# A helical minibinder against a DUF2479 domain protein

This site on a DUF2479 domain-containing protein from the Terrabacteria group mixes hydrophobic patches with acidic and basic side chains and exposed backbone. A binder has to cover the nonpolar surface while finding partners for the polar groups beside it. All structures and binding effects here are computed, and none has been measured.

Target sequence: MQKPMPVAVTNIAGNITHQPAYMTIVLNDHKYSTARKKTPFILKALNEGAAAHGRLTITPSRLSLADERGQVFQTLAPTSAAITDVQLGLYRSIVRQLGNGVRMKARYTLAVTLMTPSASYQLLNTDLAVIEPLIAWIKDYQLHLTDPLQLATSDLDWLNLTTAQFEALTKGTKYFTWQQTIGAHW

Starting binder, 70 residues in three helices: SQYERNLKTLQEVVRFVLKGMGVPPDSPLGKELFRDAEKIAKFIKKKGLDLDKYLDEFIEFLNHKIILNQ

Predicted complex (target, then binder):
Amino acid sequence: MQKPMPVAVTNIAGNITHQPAYMTIVLNDHKYSTARKKTPFILKALNEGAAAHGRLTITPSRLSLADERGQVFQTLAPTSAAITDVQLGLYRSIVRQLGNGVRMKARYTLAVTLMTPSASYQLLNTDLAVIEPLIAWIKDYQLHLTDPLQLATSDLDWLNLTTAQFEALTKGTKYFTWQQTIGAHW
Amino acid sequence: SQYERNLKTLQEVVRFVLKGMGVPPDSPLGKELFRDAEKIAKFIKKKGLDLDKYLDEFIEFLNHKIILNQ
Repeated sequence: MQKPMPVAVTNIAGNITHQPAYMTIVLNDHKYSTARKKTPFILKALNEGAAAHGRLTITPSRLSLADERGQVFQTLAPTSAAITDVQLGLYRSIVRQLGNGVRMKARYTLAVTLMTPSASYQLLNTDLAVIEPLIAWIKDYQLHLTDPLQLATSDLDWLNLTTAQFEALTKGTKYFTWQQTIGAHW
Repeated sequence: SQYERNLKTLQEVVRFVLKGMGVPPDSPLGKELFRDAEKIAKFIKKKGLDLDKYLDEFIEFLNHKIILNQ
């Protein structure tokens, strides 16, 4: 699999078709924030860009992709002609457990790819409450859905997803990761 | 030295994230991330920074880079 090239974080408009970007999603006047903050300072040490934090706003008439300054850099009609496919995935991420030094826990990340005739837009969001409203929106607008994890037919409690549930959900797909029990000792 | 303590902390964070996301530490990606930890430790030393203030930022970088490589 080809590795996306790193790019400058402040140029989300030029980069979103090459690497995923964390996006707050506004849908049906509800805001689904992602955990990513703005561009990390220490990444200057690596001479690499990190994914920018942007915003996807979905209204009945359009989808707007905006950068972290709120500048809209792309709009799409909510039609199958403009959006030829919506692809969903789910990744396991690892973050610090609050209040326990350097103890780690799982955090799950929704991946949304919006396919258009000219480009694809890869979005990440860590608020899994967005899954059901997003799927409802896809169905309402009769958009094509590629859903290898069958999120659209799942009855899982996304806010309380367990390790075992994630592993069963993703087994046999590229999203599967094997997590062994880990003791943190700092 | 402070550099050696910071590097040890960064390496432990890399090990936990790799294990949690199912990436072998001796894989090309794993080795790259350990090199990144060393570069960050050197940068922290050069700029006189407090590593603890940047740990969550480093962890988010690791998560994103691993996702990019899956």

Each mutant is compared with the working design, the best one up to that point.

## G22A and Q70L

Carrying G22A and Q70L, the binder is predicted to interact more weakly with the target. Loop position 22 only grazes target Thr177 and Trp178 with either residue. Terminal Leu70 settles against target Tyr91, which glutamine merely brushed, but binder His64 loses its hydrogen bond to the target's Pro20 backbone, a possible cause of the decline.

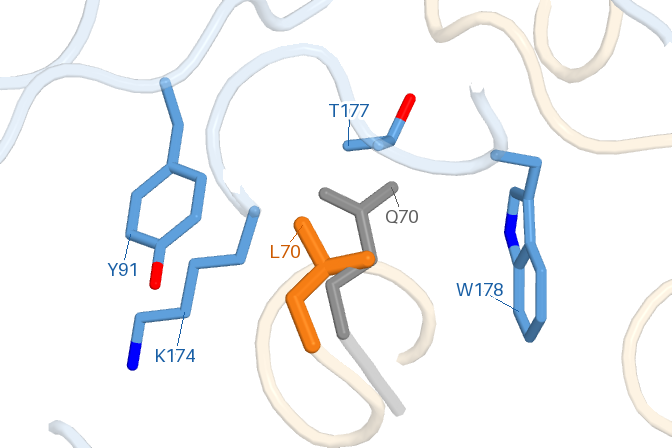
Q70L near target Tyr91, Lys174 and Thr177, with the old side chain gray, the new one orange and target residues blue. Only one of the repeated predictions is pictured each time, with dashes for its possible hydrogen bonds; the text goes by what most predictions agree on, which may be fewer bonds.

## M21E and D52E

Relative to the working design, M21E and D52E make the predicted interaction far weaker. Binder Met21 rests on target Ser93 and Ile94, while Asp52 hardly reaches target Arg96. The mutant has no reliable pose, but placing a carboxylate beside isoleucine is plausibly costlier than lengthening an existing acid.

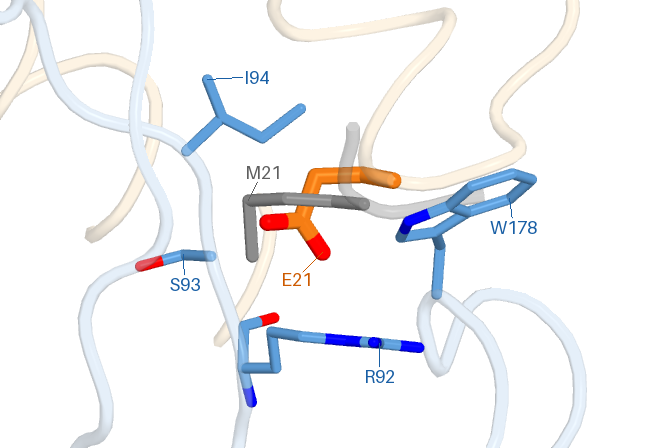
M21E beside target Arg92, Ser93 and Ile94.

## D56L and F58Y

The D56L, F58Y form is predicted to grip the target far less tightly. Leucine cannot replace binder Asp56's salt bridge to target Arg96. Phe58 scarcely meets target Ile42, so its added hydroxyl may instead disturb the binder's own packing. With no dependable pose, both explanations are tentative.

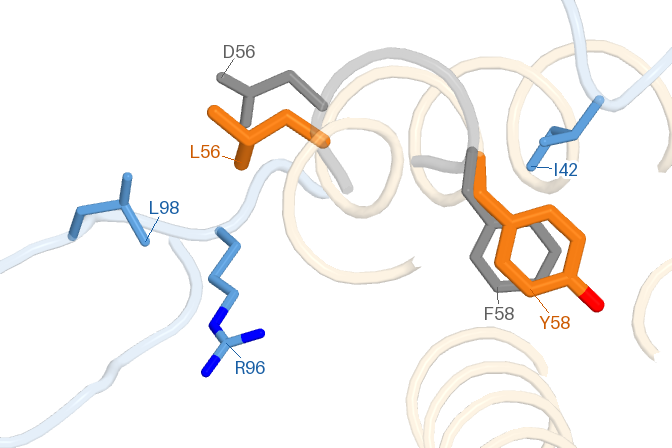
D56L and F58Y with target Ile42, Arg96 and Leu98.

## E32T and L55Q

If E32T and L55Q go ahead, the working design is expected to remain the better binder. Thr32 removes an acid from near target Glu48 but makes no lasting contact. Gln55 largely gives up leucine's packing on target Arg96, and binder Glu57 loses its hydrogen bonds to the target backbone at Phe41 and Ile42. These losses may outweigh the relieved repulsion.

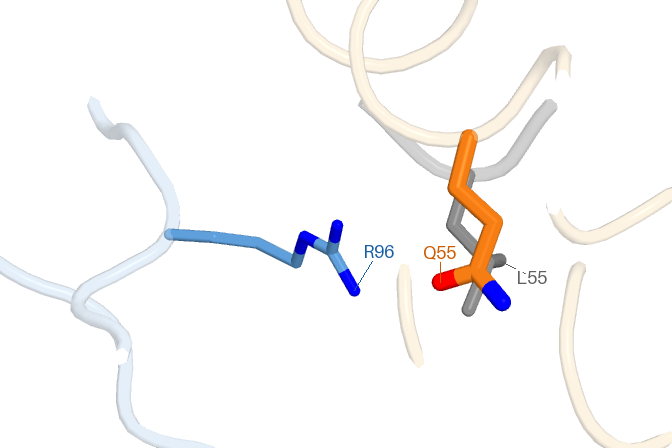
L55Q beside target Arg96.

## F43L, Y54Q and D56S

With F43L, Y54Q and D56S, the modelled interaction is weaker. The binder's Phe43 and Tyr54 both cover target Phe41 and Ile42. Leu43 no longer reaches Ile42, Gln54 only skims the pair, and Ser56 forfeits the salt bridge to target Arg96. New contacts along the target's Ile94–Arg96 strand apparently fail to compensate.

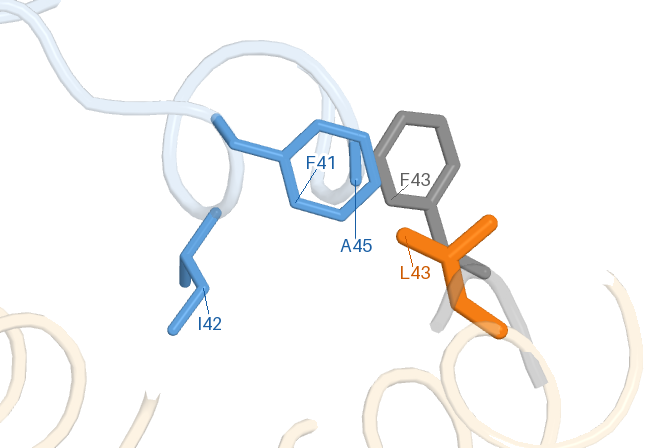
F43L facing target Phe41, Ile42 and Ala45.

## F61Y and L68Q

F61Y and L68Q make the predicted interaction far stronger, and this mutant becomes the working design. Tyr61 keeps phenylalanine's contacts with target Leu43 and Leu46 and extends to Glu48, so a ring with a polar tip seems suited to this boundary. Gln68 lies against target Gln19 and Pro20, where leucine met Pro4 and Gln19. Binder Glu57 also packs more widely, and Asp52 gains a backbone hydrogen bond to target Arg96. Neither change can be credited alone.

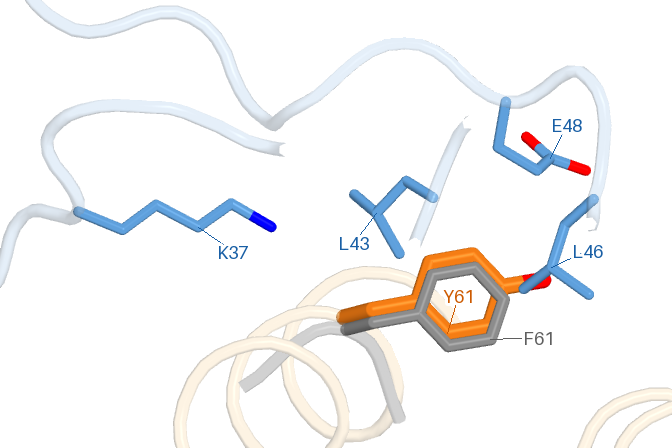
F61Y among target Leu43, Leu46 and Glu48.

## L55Q and E57F

The L55Q, E57F form holds the target less tightly in the model. Gln55 now keeps the packing on target Arg96 and adds a hydrogen bond. Phe57 still contacts target Pro40, Ile42 and Leu43, but its ring cannot reproduce glutamate's hydrogen bonds to the target backbone from Phe41 to Leu43. That is the likelier cost, since a carboxylate suits exposed amides at the start of a helix.

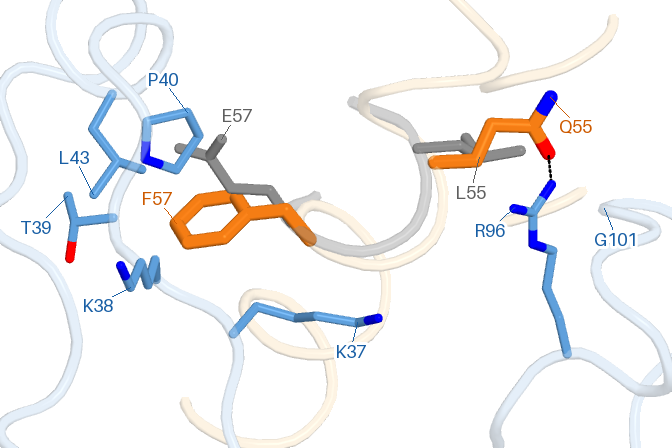
E57F and L55Q with target Lys38, Pro40, Leu43 and Arg96.

## F58V and I59K

Should F58V and I59K go ahead, the working design is predicted to be by far the better binder. Lys59 puts a positive charge where isoleucine packs against target Met104, close to target arginines. Val58 shrinks a residue with little target contact, perhaps hollowing the binder's core. No trustworthy pose emerges to separate these possibilities.

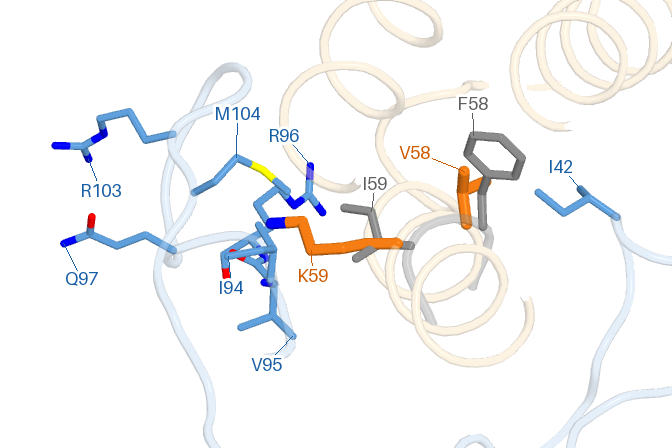
I59K and F58V laid onto the earlier design's pose, near target Ile42, Arg96 and Met104.

## F16D, K19W and D56Y

Carrying F16D, K19W and D56Y, the binder forms a weaker predicted interaction. Asp16 loses most of phenylalanine's nonpolar contact with target Met104. Trp19 keeps lysine's contact with target Trp186 and trades Trp178 for Gln180 and Ile182. Tyr56 abandons the salt bridge to target Arg96, and binder Glu57 lets go of the target's Phe41 and Ile42 backbone, so several losses could contribute.

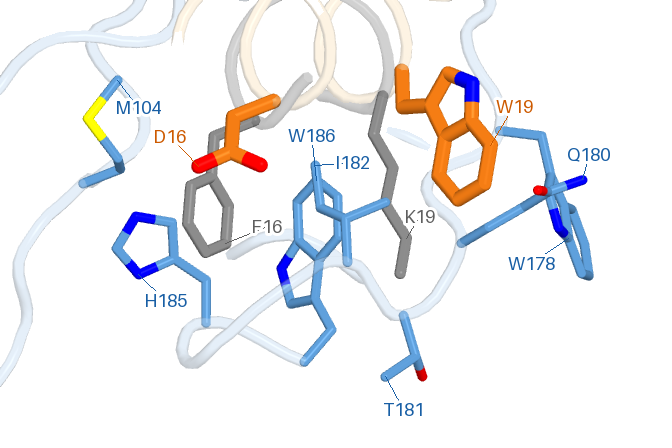
K19W and F16D near target Met104, Gln180, Ile182 and Trp186.

## F16Y, D36K and Y61F

Relative to the working design, F16Y, D36K and Y61F leave the predicted interaction about as strong, and they are not adopted. Tyr16 retains target Met104 and adds Ile94 and Trp186. Lys36 stays on target Leu46 and forms a salt bridge with Glu48, while Phe61 loses Leu46. Gains and losses may cancel.

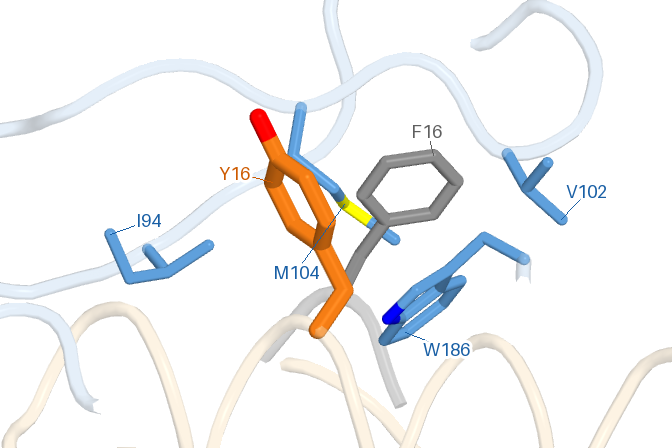
F16Y with target Ile94, Met104 and Trp186.

## D36K, D52E and Q70S

The D36K, D52E, Q70S form is predicted to grip more tightly and becomes the working design. Lys36 again pairs with target Glu48, which aspartate could not do, and binder Tyr61 now hydrogen-bonds to the same acid. Glu52 keeps aspartate's salt bridge to target Arg96 but drops the backbone hydrogen bond. Ser70, like glutamine, rests on target Tyr91. The better partnering of Glu48 is a plausible, though not isolated, cause. Tolerance of D52E here also points to M21E in their earlier pairing.

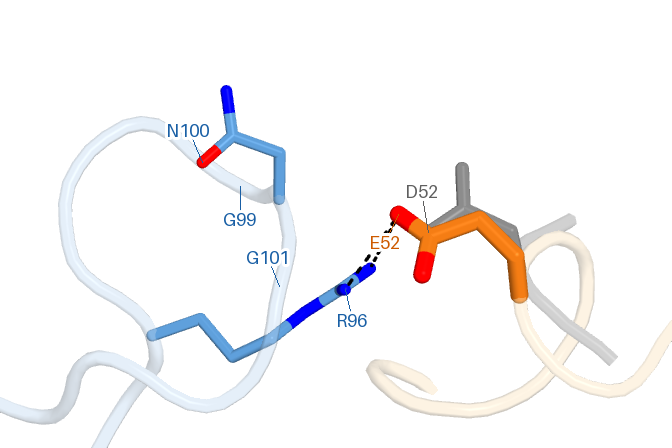
D52E near target Arg96, Gly99 and Asn100.

## K36D, Y54E and Q68L

If K36D, Y54E and Q68L go ahead, the working design is expected to bind better than the mutant. Asp36 gives up the salt bridge to target Glu48. Glu54 keeps target Ile42 but loses tyrosine's contact with Phe41, and binder Glu57's bonds to their backbone disappear. Leu68 exchanges target Pro20 for Met5 and Val7, hydrophobic contacts that apparently do not offset the losses.

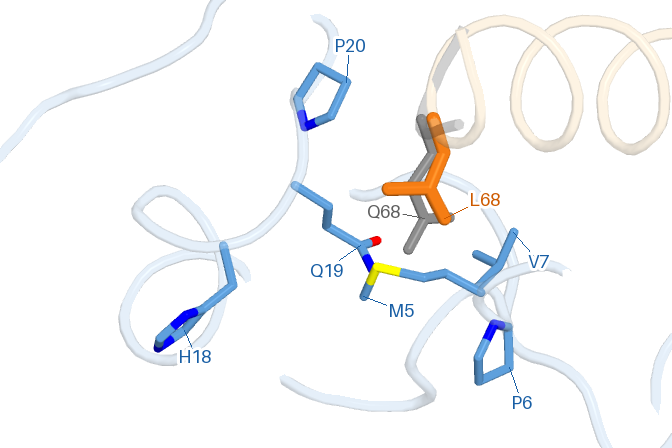
Q68L with target Met5, Val7, Gln19 and Pro20.

## I40T, F43M and E60S

With I40T, F43M and E60S, the computed interaction is far weaker. Thr40 loses target Leu46 and Met43 loses target Ile42, thinning the binder's cover over the hydrophobic helix. Ser60 cannot keep glutamate's salt bridge to target Arg107, and binder Glu57 again releases the target's Phe41 and Ile42 backbone. The size of the drop may reflect these losses combined.

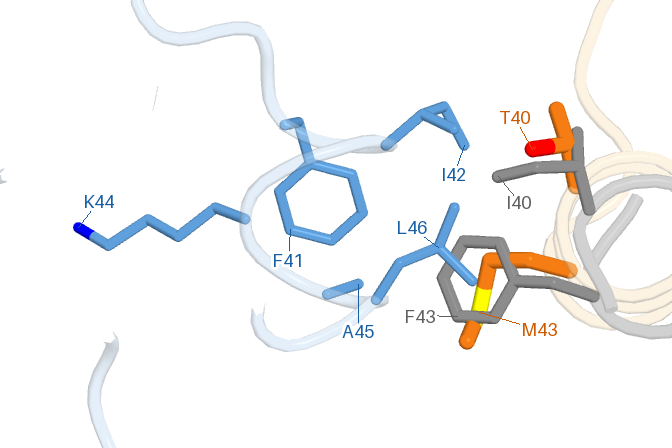
F43M and I40T facing target Phe41, Ile42, Ala45 and Leu46.

## E12P and K39W

E12P and K39W weaken the predicted interaction. Trp39 contacts target Leu46 just as lysine does, so its bulk finds no new partner. Position 12 shifts from target Val102 to Trp186, and proline may distort the binder's first helix. Elsewhere, binder Phe43 loses target Ile42 and Glu57 loses target Leu43.

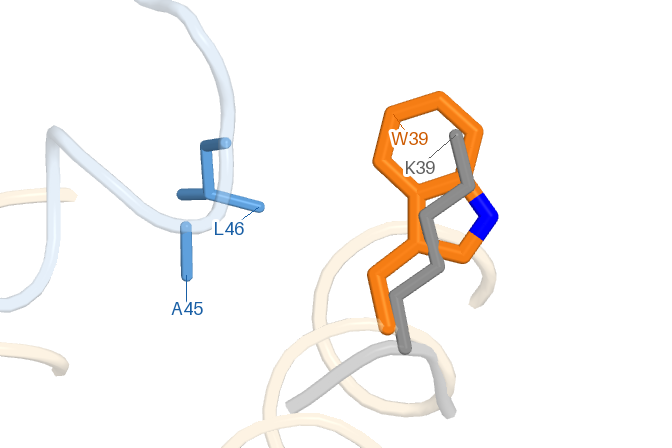
K39W beside target Ala45 and Leu46.

## G20L and L55T

The G20L, L55T form is modelled as gripping far less tightly. Leu20 touches target Ile94 but loses glycine's backbone hydrogen bond to target Arg92, suggesting that a bulky side chain prevents close approach. Thr55 still packs on target Arg96, although threonine suits a helix less well than leucine and may share the blame.

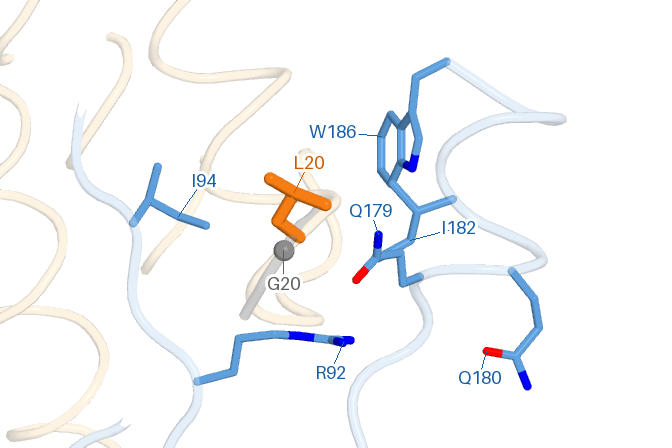
G20L among target Arg92, Ile94 and Gln180.

## F16Y and E60D

If F16Y and E60D go ahead, the working design is predicted to be roughly matched, so it stays. Tyr16 keeps target Met104 but loses Trp186. The shorter Asp60 loses target Lys38 yet preserves the salt bridge to Arg107, suggesting that charge matters more than length here.

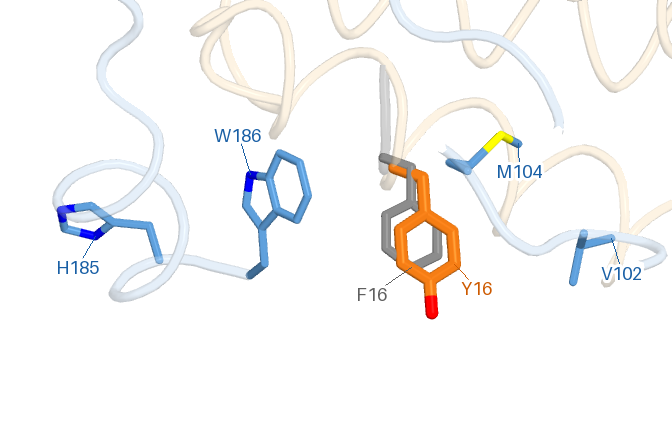
F16Y near target Val102, Met104 and Trp186.

## The final design and what the target wants

The best design carries D36K, D52E, F61Y, L68Q and Q70S. It has a confidently modelled interface and is predicted to bind far better than the start.

Final sequence: SQYERNLKTLQEVVRFVLKGMGVPPDSPLGKELFRKAEKIAKFIKKKGLDLEKYLDEFIEYLNHKIIQNS

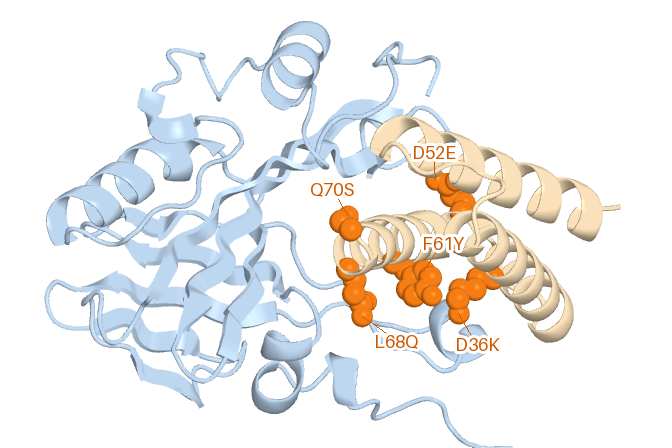
The final complex, with the target pale blue, the binder pale orange and side chains that differ from the start as orange spheres.

Because every mutant combines changes, preferences at single positions are inferences. The predictions favor large hydrophobic or aromatic binder residues, Ile40, Phe43 and Tyr54, over the target patch from Phe41 to Leu46. Beside them, binder Glu57 hydrogen-bonds to exposed target backbone, and every mutant that loses such bonds fares worse. Binder Met21, Ile59 and an aromatic ring at 16 cover the target's Ser93, Ile94 and Met104 surface, with Gly20 allowing close backbone contact.

Around these patches, the predictions favor complementary polar groups: binder acids at 52 and 56 for target Arg96, either acid at 60 for target Arg107, and Lys36 and Tyr61 for target Glu48. Binder Gln68 suits the target's Gln19–Pro20 loop.

They disfavor charges at binder positions 16, 21 and 59, bulk at 20, proline in the first helix, and smaller side chains over the hydrophobic helix. Binder Phe58 also seems worth keeping despite its slight target contact, since both mutants that replace it lack a reliable pose.